The target is a bacterial ABC-type quaternary amine transporter.

Target sequence: MGMHENIVRGTLCRVEEGFMDIIRVEGVSKSYGDHHVLADLSLTIRKGECFTLLGPSGCGKTVLLRLIAGFESPDAGRIYLDDTLVTDPAEQVEIPPERRGIGLVFQDYAVWPHMTVFDNVAYPLKIAKRPKDEIRTRVMEMVEIVGMKGLEKRLPSELSGGQQQRVALARALVGKPSLLLLDEPLSNLDANLREEMRFEIKALQQKLNVTVLYVTHDQEIGLAISDRVAIMDEHGGIQQIGTPWEIFERAANPFVFNFMGIANFLPVRREQDLLFVGDGTQRIDTELPEGDADHWAAGFRPSDVMLSRTGDGLSGIVRRANFLGATMDYLIEIDGTHLRTSIETHRAISDDLMFRAGDPCRVKFLSLLWFGADQLKEEVGK

Starting minibinder sequence: SEELIKEIDENIMKAKITIMWMRALLEEIRKAGYIDEEARRKLRQLADILAGSLQKIRETTIELIQ

Predicted complex (target, then binder):
């Protein structure tokens, strides 16, 4: 019994159920006067995961982060951190930010310019009055973890933007917080440094197994660093939560699909086992959508369109052709509906797919997502 | 414009974070029952940072409403 338990501890014969939630947001609402930012929002974040809030600018992502941190209070709802109730306005519960055990990295408050690297990183421990030996040990360990060994006595003015960001991360983490909150932390960095820092943040999160809540409007960042992503709409609602792959490949609605990249939507009518474009007679030869609706929207990326000059597929007309260097982009009309395509230029040349405006073409699809026609009407009406 | 409003909001957040650190320090001072030299220096540093954030809010607000 005990010998098998030691042998199989966590690896062989038993699967522990459940995930430990570190953040629970339950029915949270927030308004500023007549401006309703969050309406009855609920979500959970698991311990040790990197969770990203994605959405348009101004959609309430930063407000939600501030409510979780305790810098503002919601009008209604509850927030738990590590099973401790930290916010409940109905019960007059409001634990202030300094007592929530959070590390915070905010966009323009990365480092304190008058303090050395060591002093920046040490500050939370000094405020908490930790013993000097403990401070030195923990600061030096964290400085090494973030790749700043040997730079402890430098001032931030002597550092690159990426090095300053590493100092901010080290300071936020040295206190061993339950949760690291990152609010657009890379927005002030140039594109090359942003890419580098993105990988380093994910590596650091994994190495320390820290729970991260990342707020951004940049879908590339969200896809690259997250275990799960929540897509928020402009009204403060959550449209979908899932892995990066699920969000990108299995978008729950047209809003999510359109948010994550260039989207085409083709109206489709089902008659028994046959699919037709819009009100026309052109037939689409693909698997039927799941469900019993008669009217659908087929969603697809420009890169999921296969073009040919002849043969099978939908008949279309090239309306515009744009040479963009690495790609050829076409606007194609099929029965009054326009769709955007993208073909690698080398492939377009080799496959004789260098179309001009007015040329006929044949269109097939590599991948389609199916949405209800009502959902398309709402999104297109934008 | 929207850039000025964003700058004001960012400095408001800087001020709130600075206040959070001041509250944490004041709690430790209250537990100790006195202010030692290190605590005085840190409190002054935080007060200076807060004053800077407030100054920036004021300057940017004046620019926005002109």
């Amino acid at each position: 019994m005990g010998m098998h338990e030691n042998i199989v501890r966590g690896t062989l014969c038993r699967v522990e159920e459940g995930f430990m939630d570190i953040i629970r947001v339950e029915g949270v609402s927030k308004s500023y006067g007549d401006h309703h930012v969050l309406a009855d929002l609920s979500l959970t974040i698991r311990k040790g995961e990197c969770f990203t809030l994605l959405g348009p600018s101004g959609c309430g992502k930063t407000v939600l982060l501030r409510l979780i941190a305790g810098f503002e209070s919601p009008d209604a709802g509850r927030i738990y951190l590590d099973d401790t109730l930290v916010t409940d306005p109905a019960e007059q519960v409001e634990i202030p930010p300094e007592r929530r055990g959070i590390g915070l990295v905010f966009q323009d408050y990365a480092v304190w310019p008058h303090m050395t690297v060591f002093d920046n990183v040490a500050y939370p421990l000094k405020i908490a009055k930790r013993p000097k030996d403990e401070i030195r040990t923990r600061v030096m360990e964290m400085v090494e973890i973030v790749g700043m060994k040997g730079l402890e006595k430098r001032l931030p003015s002597e550092l690159s933007g990426g090095q300053q960001q590493r100092v901010a991360l080290a300071r936020a983490l040295v206190g061993k917080p339950s949760l690291l909150l990152l609010d657009e932390p890379l927005s002030n960095l140039d594109a090359n440094l942003r890419e580098e820092m993105r990988f380093e943040i994910k590596a650091l999160q994994q190495k320390l197994n820290v729970t991260v809540l990342y707020v951004t409007h940049d879908q590339e960042i969200g896809l690259a660093i997250s275990d799960r992503v929540a897509i928020m709409d402009e009204h403060g609602g959550i449209q979908q939560i899932g892995t990066p792959w699920e969000i990108f490949e299995r978008a729950a609605n047209p809003f999510v699909f359109n948010f994550m990249g260039i989207a085409n939507f083709l109206p489709v009518r089902r008659e028994q086992d046959l699919l037709f474009v819009g009100d026309g007679t052109q037939r689409i030869d693909t698997e039927l959508p799941e469900g019993d609706a008669d009217h659908w929207a087929a969603g697809f990326r420009p890169s999921d369109v296969m073009l040919s000059r002849t043969g099978d597929g939908l008949s279309g007309i090239v309306r515009r052709a744009n040479f963009l260097g690495a790609t050829m982009d076409y606007l194609i009309e099929i029965d009054g509906t326009h769709l955007r395509t993208s073909i690698e230029t080398h492939r377009a040349i080799s496959d004789d797919l260098m179309f001009r405006a007015g040329d006929p073409c044949r269109v097939k699809f590599l991948s389609l997502l199916w949405f209800g026609a009502d959902q398309l009407k709402e999104e297109v009406g934008k | 414009s929207e850039e000025l409003i964003k700058e004001i909001d960012e400095n408001i957040m800087k001020a709130k974070i600075t206040i959070m650190w001041m509250r944490a320090l004041l709690e430790e001072i209250r537990k100790a029952g006195y202010i030692d030299e290190e605590a005085r220096r840190k409190l002054r540093q935080l007060a200076d940072i807060l004053a800077g954030s407030l100054q920036k809010i004021r300057e940017t607000t004046i620019e926005l409403i002109q």

All structures described here, and all gains, losses and neutral effects, are computational estimates rather than measurements.

## Variant 1

Isoleucine 49, which lies in binder helix 2 against target Trp112 and His114, is changed to glutamate. After this substitution, the binder is predicted to show a large loss in affinity relative to the starting design, which remains the current lead. No reliable binding mode emerges, possibly because a carboxylate is costly to bury against an aromatic surface.

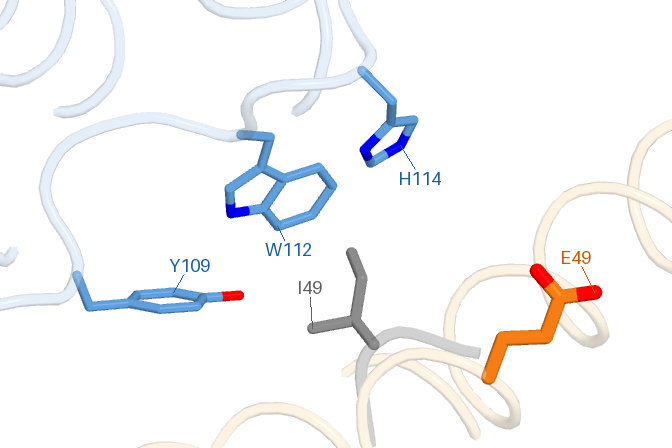
Isoleucine 49 (gray) to glutamate (orange), overlaid on the earlier pose, with target Tyr109, Trp112 and His114 in blue. Dashes in these pictures mark polar contacts in a single prediction; the text follows the consensus of the predictions, so the two can differ.

## Variant 2

Binder helix 1 receives glutamate 10 to leucine, isoleucine 17 to proline and leucine 25 to isoleucine. On the target, the original glutamate touches Asp108, the isoleucine Phe71, Phe106 and Tyr109, and the leucine Ile127. The modelled complex is likely much looser than with the current lead. The binder cannot be placed with confidence. Proline plausibly disrupts the helix, although its effect is not isolated.

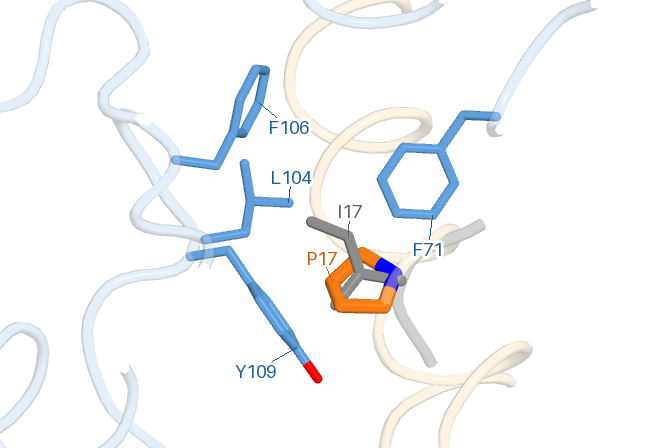
Isoleucine 17 to proline, overlaid on the earlier pose, with target Phe71, Phe106 and Tyr109.

## Variant 3

Methionine 13, packed from binder helix 1 against target Arg66, Phe71 and Phe106, is changed to glutamine. In this variant, the binder's predicted hold on the target is much weaker. Its position becomes uncertain. Glutamine is similar in length, so the likely problem is a polar amide facing the phenylalanine rings.

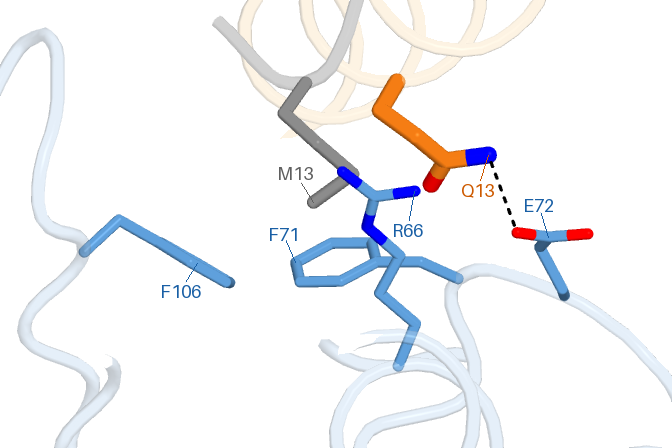
Methionine 13 to glutamine, with target Arg66, Phe71, Glu72 and Phe106.

## Variant 4

Binder methionine 13, with the same contacts, is changed to valine. The binder is expected to show a large loss in affinity relative to the current lead. Again there is no dependable pose. Hydrophobicity alone appears insufficient: the short, branched valine may not reach the target's rings, and it is less suited to a helix.

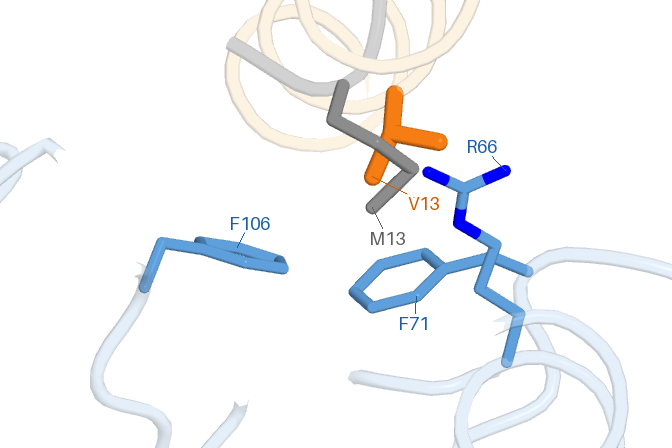
Methionine 13 to valine, with target Arg66, Phe71 and Phe106.

## Variant 5

Binder helix 1 receives isoleucine 17 to valine and alanine 24 to glutamine. The isoleucine meets target Phe71, Phe106 and Tyr109, and the alanine meets target Glu98. The complex is predicted to be looser than with the current lead. New contacts cannot be assigned. Reduced packing at position 17, crowding at position 24, or both could be responsible.

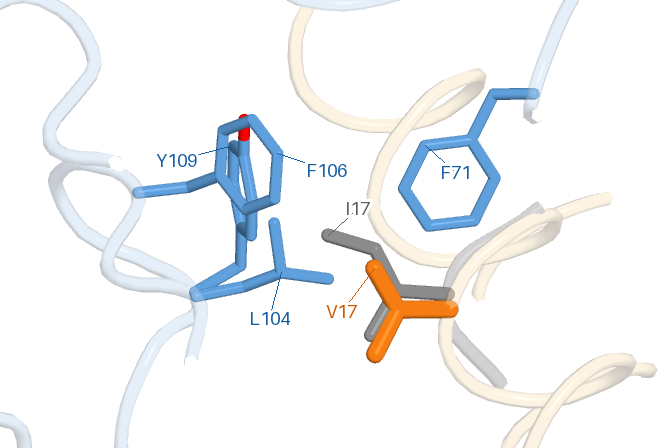
Isoleucine 17 to valine, with target Phe71, Leu104, Phe106 and Tyr109.

## Variant 6

The binder receives glutamate 10 to arginine in helix 1 and alanine 39 to serine in helix 2. The glutamate lies against the like-charged target Asp108, while the alanine grazes target Lys129. The binder's predicted hold is stronger, and this variant becomes the current lead. Arg10 forms a salt bridge with target Asp108, and Ser39 hydrogen-bonds to target Lys129. Exchanging repulsion for attraction probably helps, but either substitution could contribute.

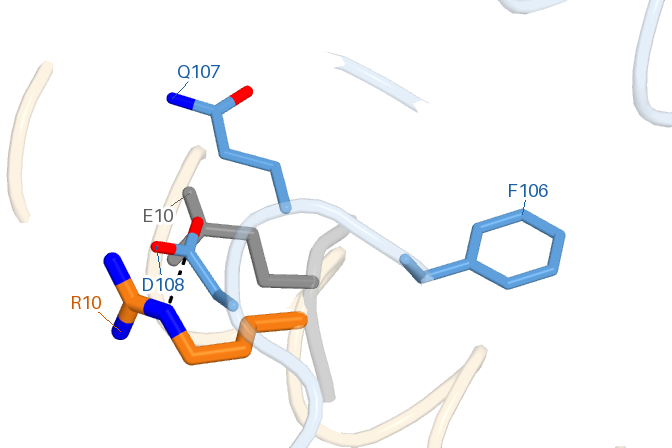
Glutamate 10 to arginine, with target Phe106, Gln107 and Asp108.

## Variant 7

The binder receives arginine 23 to glycine in helix 1 and glutamate 38 to lysine in helix 2. The arginine rests on target Glu98, and the glutamate brushes target Lys126. The binder is predicted to show approximate parity in affinity with the current lead, which is retained. Gly23 scarcely reaches target Glu98, and Lys38 has no persistent partner. The binder shifts, losing packing at positions 42 and 49 and bringing its Glu37, Arg30 and Arg40 near target Arg99. The new Glu37 salt bridge may offset the lost packing and added repulsion.

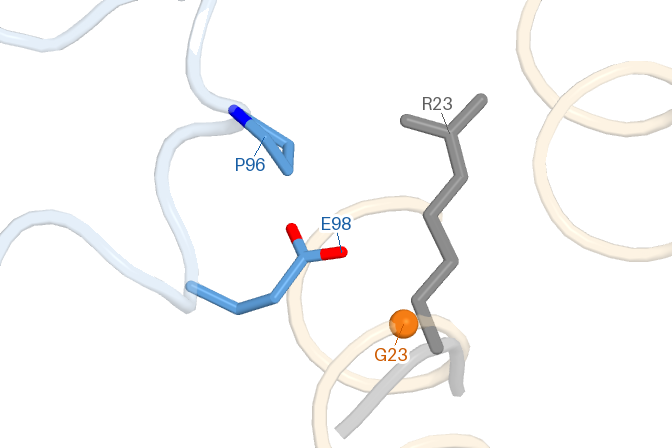
Arginine 23 to glycine, with target Pro96 and Glu98.

## Variant 8

The binder receives lysine 16 to isoleucine in helix 1, aspartate 36 to tryptophan in the loop and leucine 46 to phenylalanine in helix 2. On the target, the lysine contacts Phe71 and hydrogen-bonds to its backbone, the aspartate pairs with Lys129, and the leucine touches Trp112. The computed complex is likely far looser than with the current lead. No trustworthy arrangement is found. Removing the hydrogen bond and salt bridge may contribute, as may the added bulk.

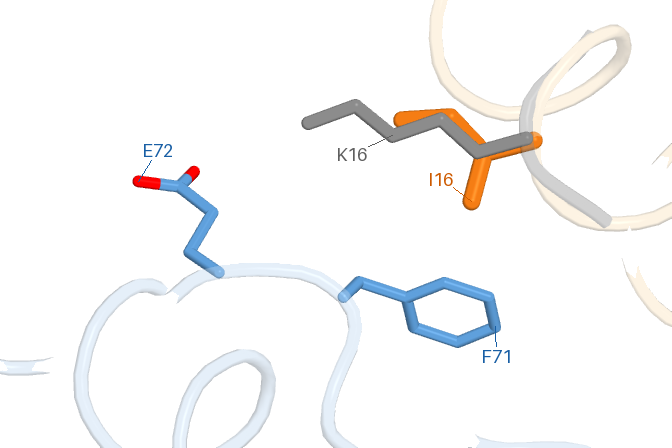
Lysine 16 to isoleucine, overlaid on the earlier pose, with target Phe71 and Glu72.

## Variant 9

Alanine 24 in binder helix 1, lightly touching target Glu98 and Ile127, is changed to leucine. The binder's modelled hold is much weaker than that of the current lead. Leu24 lies against target Glu98, and the binder moves. Its Arg23 and Arg44 pair with that glutamate, Arg44 also nears target Arg99, and positions 42 and 49 lose their packing. Together with variant 5, this suggests limited room at position 24.

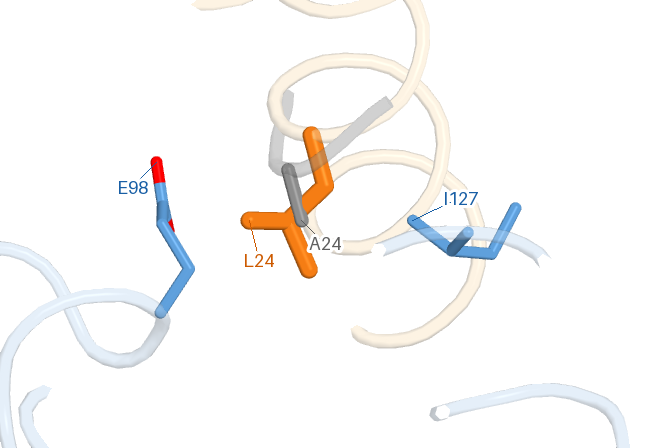
Alanine 24 to leucine, with target Glu98 and Ile127.

## Variant 10

Binder methionine 13, still against target Arg66, Phe71 and Phe106, is changed to tryptophan. After this substitution, a large loss in affinity is predicted relative to the current lead. The binding geometry is unresolved. The rigid indole is probably too bulky for a site that accommodates flexible methionine.

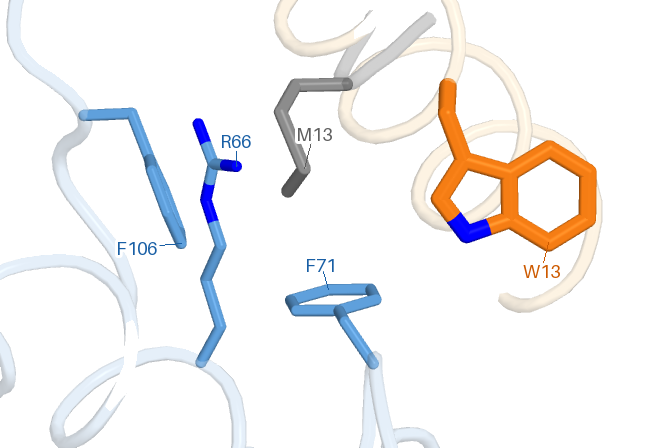
Methionine 13 to tryptophan, overlaid on the earlier pose, with target Arg66, Phe71 and Phe106.

## Variant 11

Binder helix 1 receives methionine 13 to aspartate and arginine 23 to phenylalanine. The methionine contacts target Arg66, Phe71 and Phe106, and the arginine contacts target Glu98. The complex is expected to be much looser than with the current lead. No credible pose results. A short, charged residue at position 13 probably sacrifices nonpolar packing despite the nearby target arginine, though binder Phe23 may also matter.

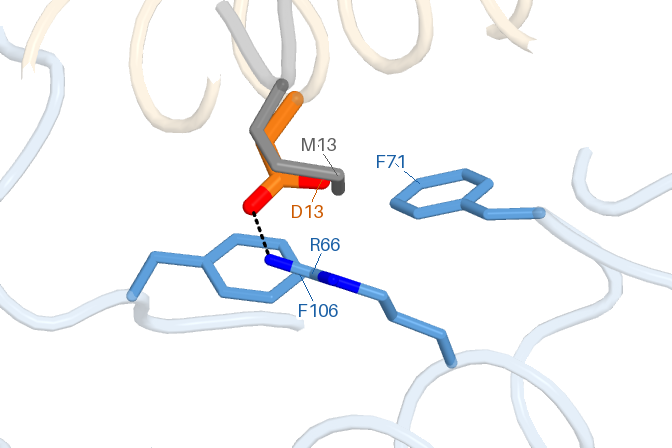
Methionine 13 to aspartate, with target Arg66, Phe71 and Phe106.

## Variant 12

Lysine 42 in binder helix 2, resting against target Tyr123 and Lys126, is changed to leucine. The binder's computed hold is stronger, making this the current lead. Leu42 has no stable target contact in the shifted pose. Binder Arg23 and Arg44 form salt bridges with target Glu98, which binder Ala24 also contacts, while binder Ile49 leaves target Trp112. Removing a positive charge near target Lys126 may help. The rearrangement alone does not explain the gain, since variant 9 shows a similar one.

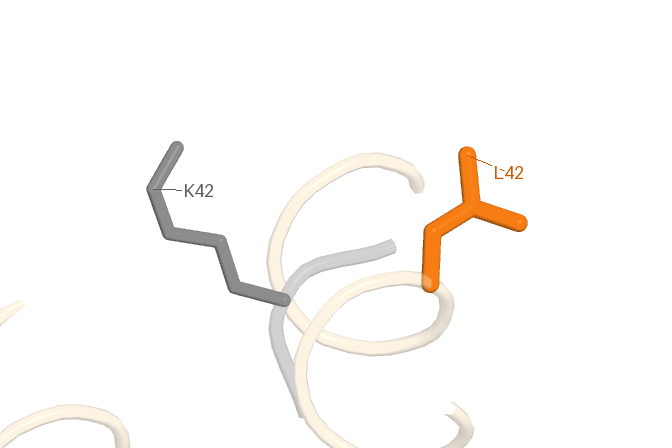
Lysine 42 to leucine, with the earlier binder overlaid on the new pose and no target residue close enough to draw.

## Variant 13

The binder receives methionine 20 to phenylalanine in helix 1 and glutamate 63 to histidine in helix 2. The methionine sits among target Phe71, Pro97, Glu98 and Leu104, and the glutamate touches target Tyr32. The binder is predicted to show a large loss in affinity relative to the current lead. Its placement is unreliable. A rigid ring may fit the methionine's site poorly, but the substitutions are not tested separately.

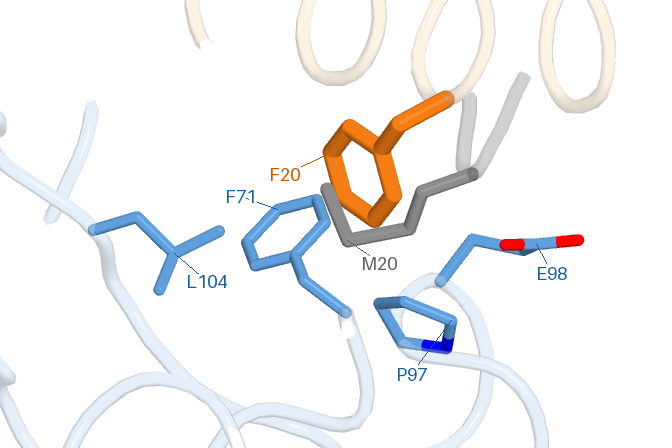
Methionine 20 to phenylalanine, with target Phe71, Pro97, Glu98 and Leu104.

## Variant 14

Binder helix 1 receives aspartate 9 to tryptophan, arginine 10 to glutamate and tryptophan 21 to aspartate. Originally, positions 9 and 10 form salt bridges with target Arg66 and Asp108, respectively, and position 21 contacts target Trp112, Tyr123, Pro124 and Ile127. The modelled complex is likely far looser than with the current lead. In a shifted pose, Trp9 merely lies against target Arg66, Glu10 faces the like-charged target Asp108, and Asp21 retains only target Ile127. Lost charge pairing and lost hydrophobic packing may both contribute.

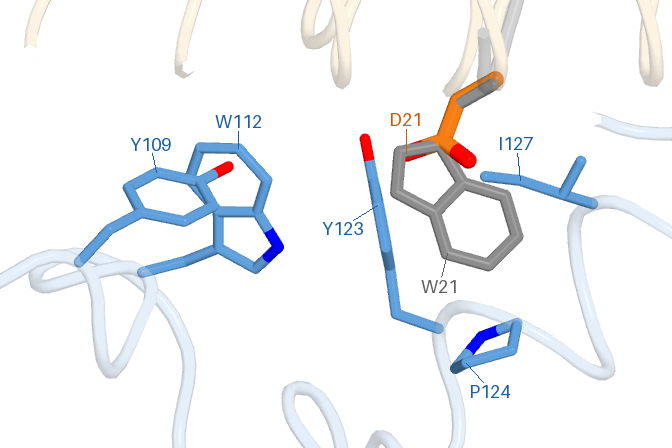
Tryptophan 21 to aspartate, with target Trp112, Tyr123, Pro124 and Ile127.

## Variant 15

Binder helix 1 receives isoleucine 12 to threonine, tryptophan 21 to tyrosine and arginine 30 to phenylalanine. Only the tryptophan consistently touches the target, at Trp112, Tyr123, Pro124 and Ile127. The binder's predicted hold is stronger, and this variant becomes the current lead. Tyr21 keeps the same partners, while Thr12 and Phe30 make no lasting contact. As the pose shifts, binder Glu27 pairs with target Arg99, and binder Glu28 and Asp36 engage target Lys129. Binder Arg44 and Gln55 release target Glu98 and Glu72, respectively. The smaller ring may seat better, but the contacts do not establish which substitution is responsible.

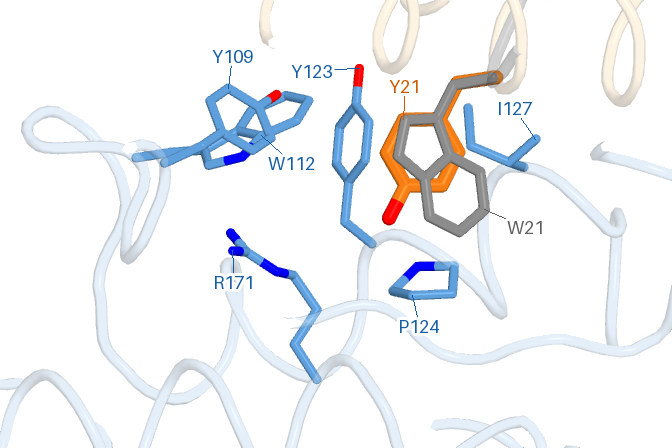
Tryptophan 21 to tyrosine, with target Trp112, Tyr123, Pro124 and Ile127.

## Final design and target preferences

Variant 15 is the best design overall, with predicted binding far stronger than at the start. It carries Arg10 and Ser39 from variant 6, Leu42 from variant 12, and its own Thr12, Tyr21 and Phe30.

Final sequence: SEELIKEIDRNTMKAKITIMYMRALLEEIFKAGYIDEESRRLLRQLADILAGSLQKIRETTIELIQ

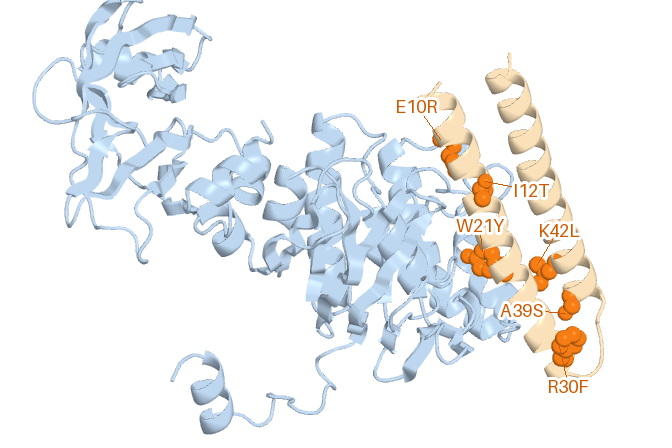
The final complex, with the target pale blue, the binder pale orange and side chains that differ from the start as orange spheres.

The predictions favor a hydrophobic face on binder helix 1, with Met13, Ile17 and Met20 covering the patch around target Phe71 and Phe106. Position 13 appears to need a long, flexible, nonpolar side chain. An aromatic residue at binder position 21 suits target Trp112, Tyr123, Pro124 and Ile127, and position 24 is best kept small. On helix 2, nonpolar residues are favored at positions 42 and 49. In the final complex, the former meets target Tyr123 and Lys126, and the latter target Trp112.

Around this core, the favored design offers complementary polar groups. Binder Asp9, Arg10, Glu27 and Asp36 pair with target Arg66, Asp108, Arg99 and Lys129, respectively. Binder Lys16 hydrogen-bonds to the backbone of target Phe71, and binder Ser39 to target Lys129. None of these interactions is tested alone.

The predictions most clearly disfavor glutamine, valine or tryptophan at binder position 13, leucine at 24 and glutamate at 49. Combined substitutions also suggest avoiding proline within helix 1, phenylalanine at 20 and acidic residues at 10, 13 or 21.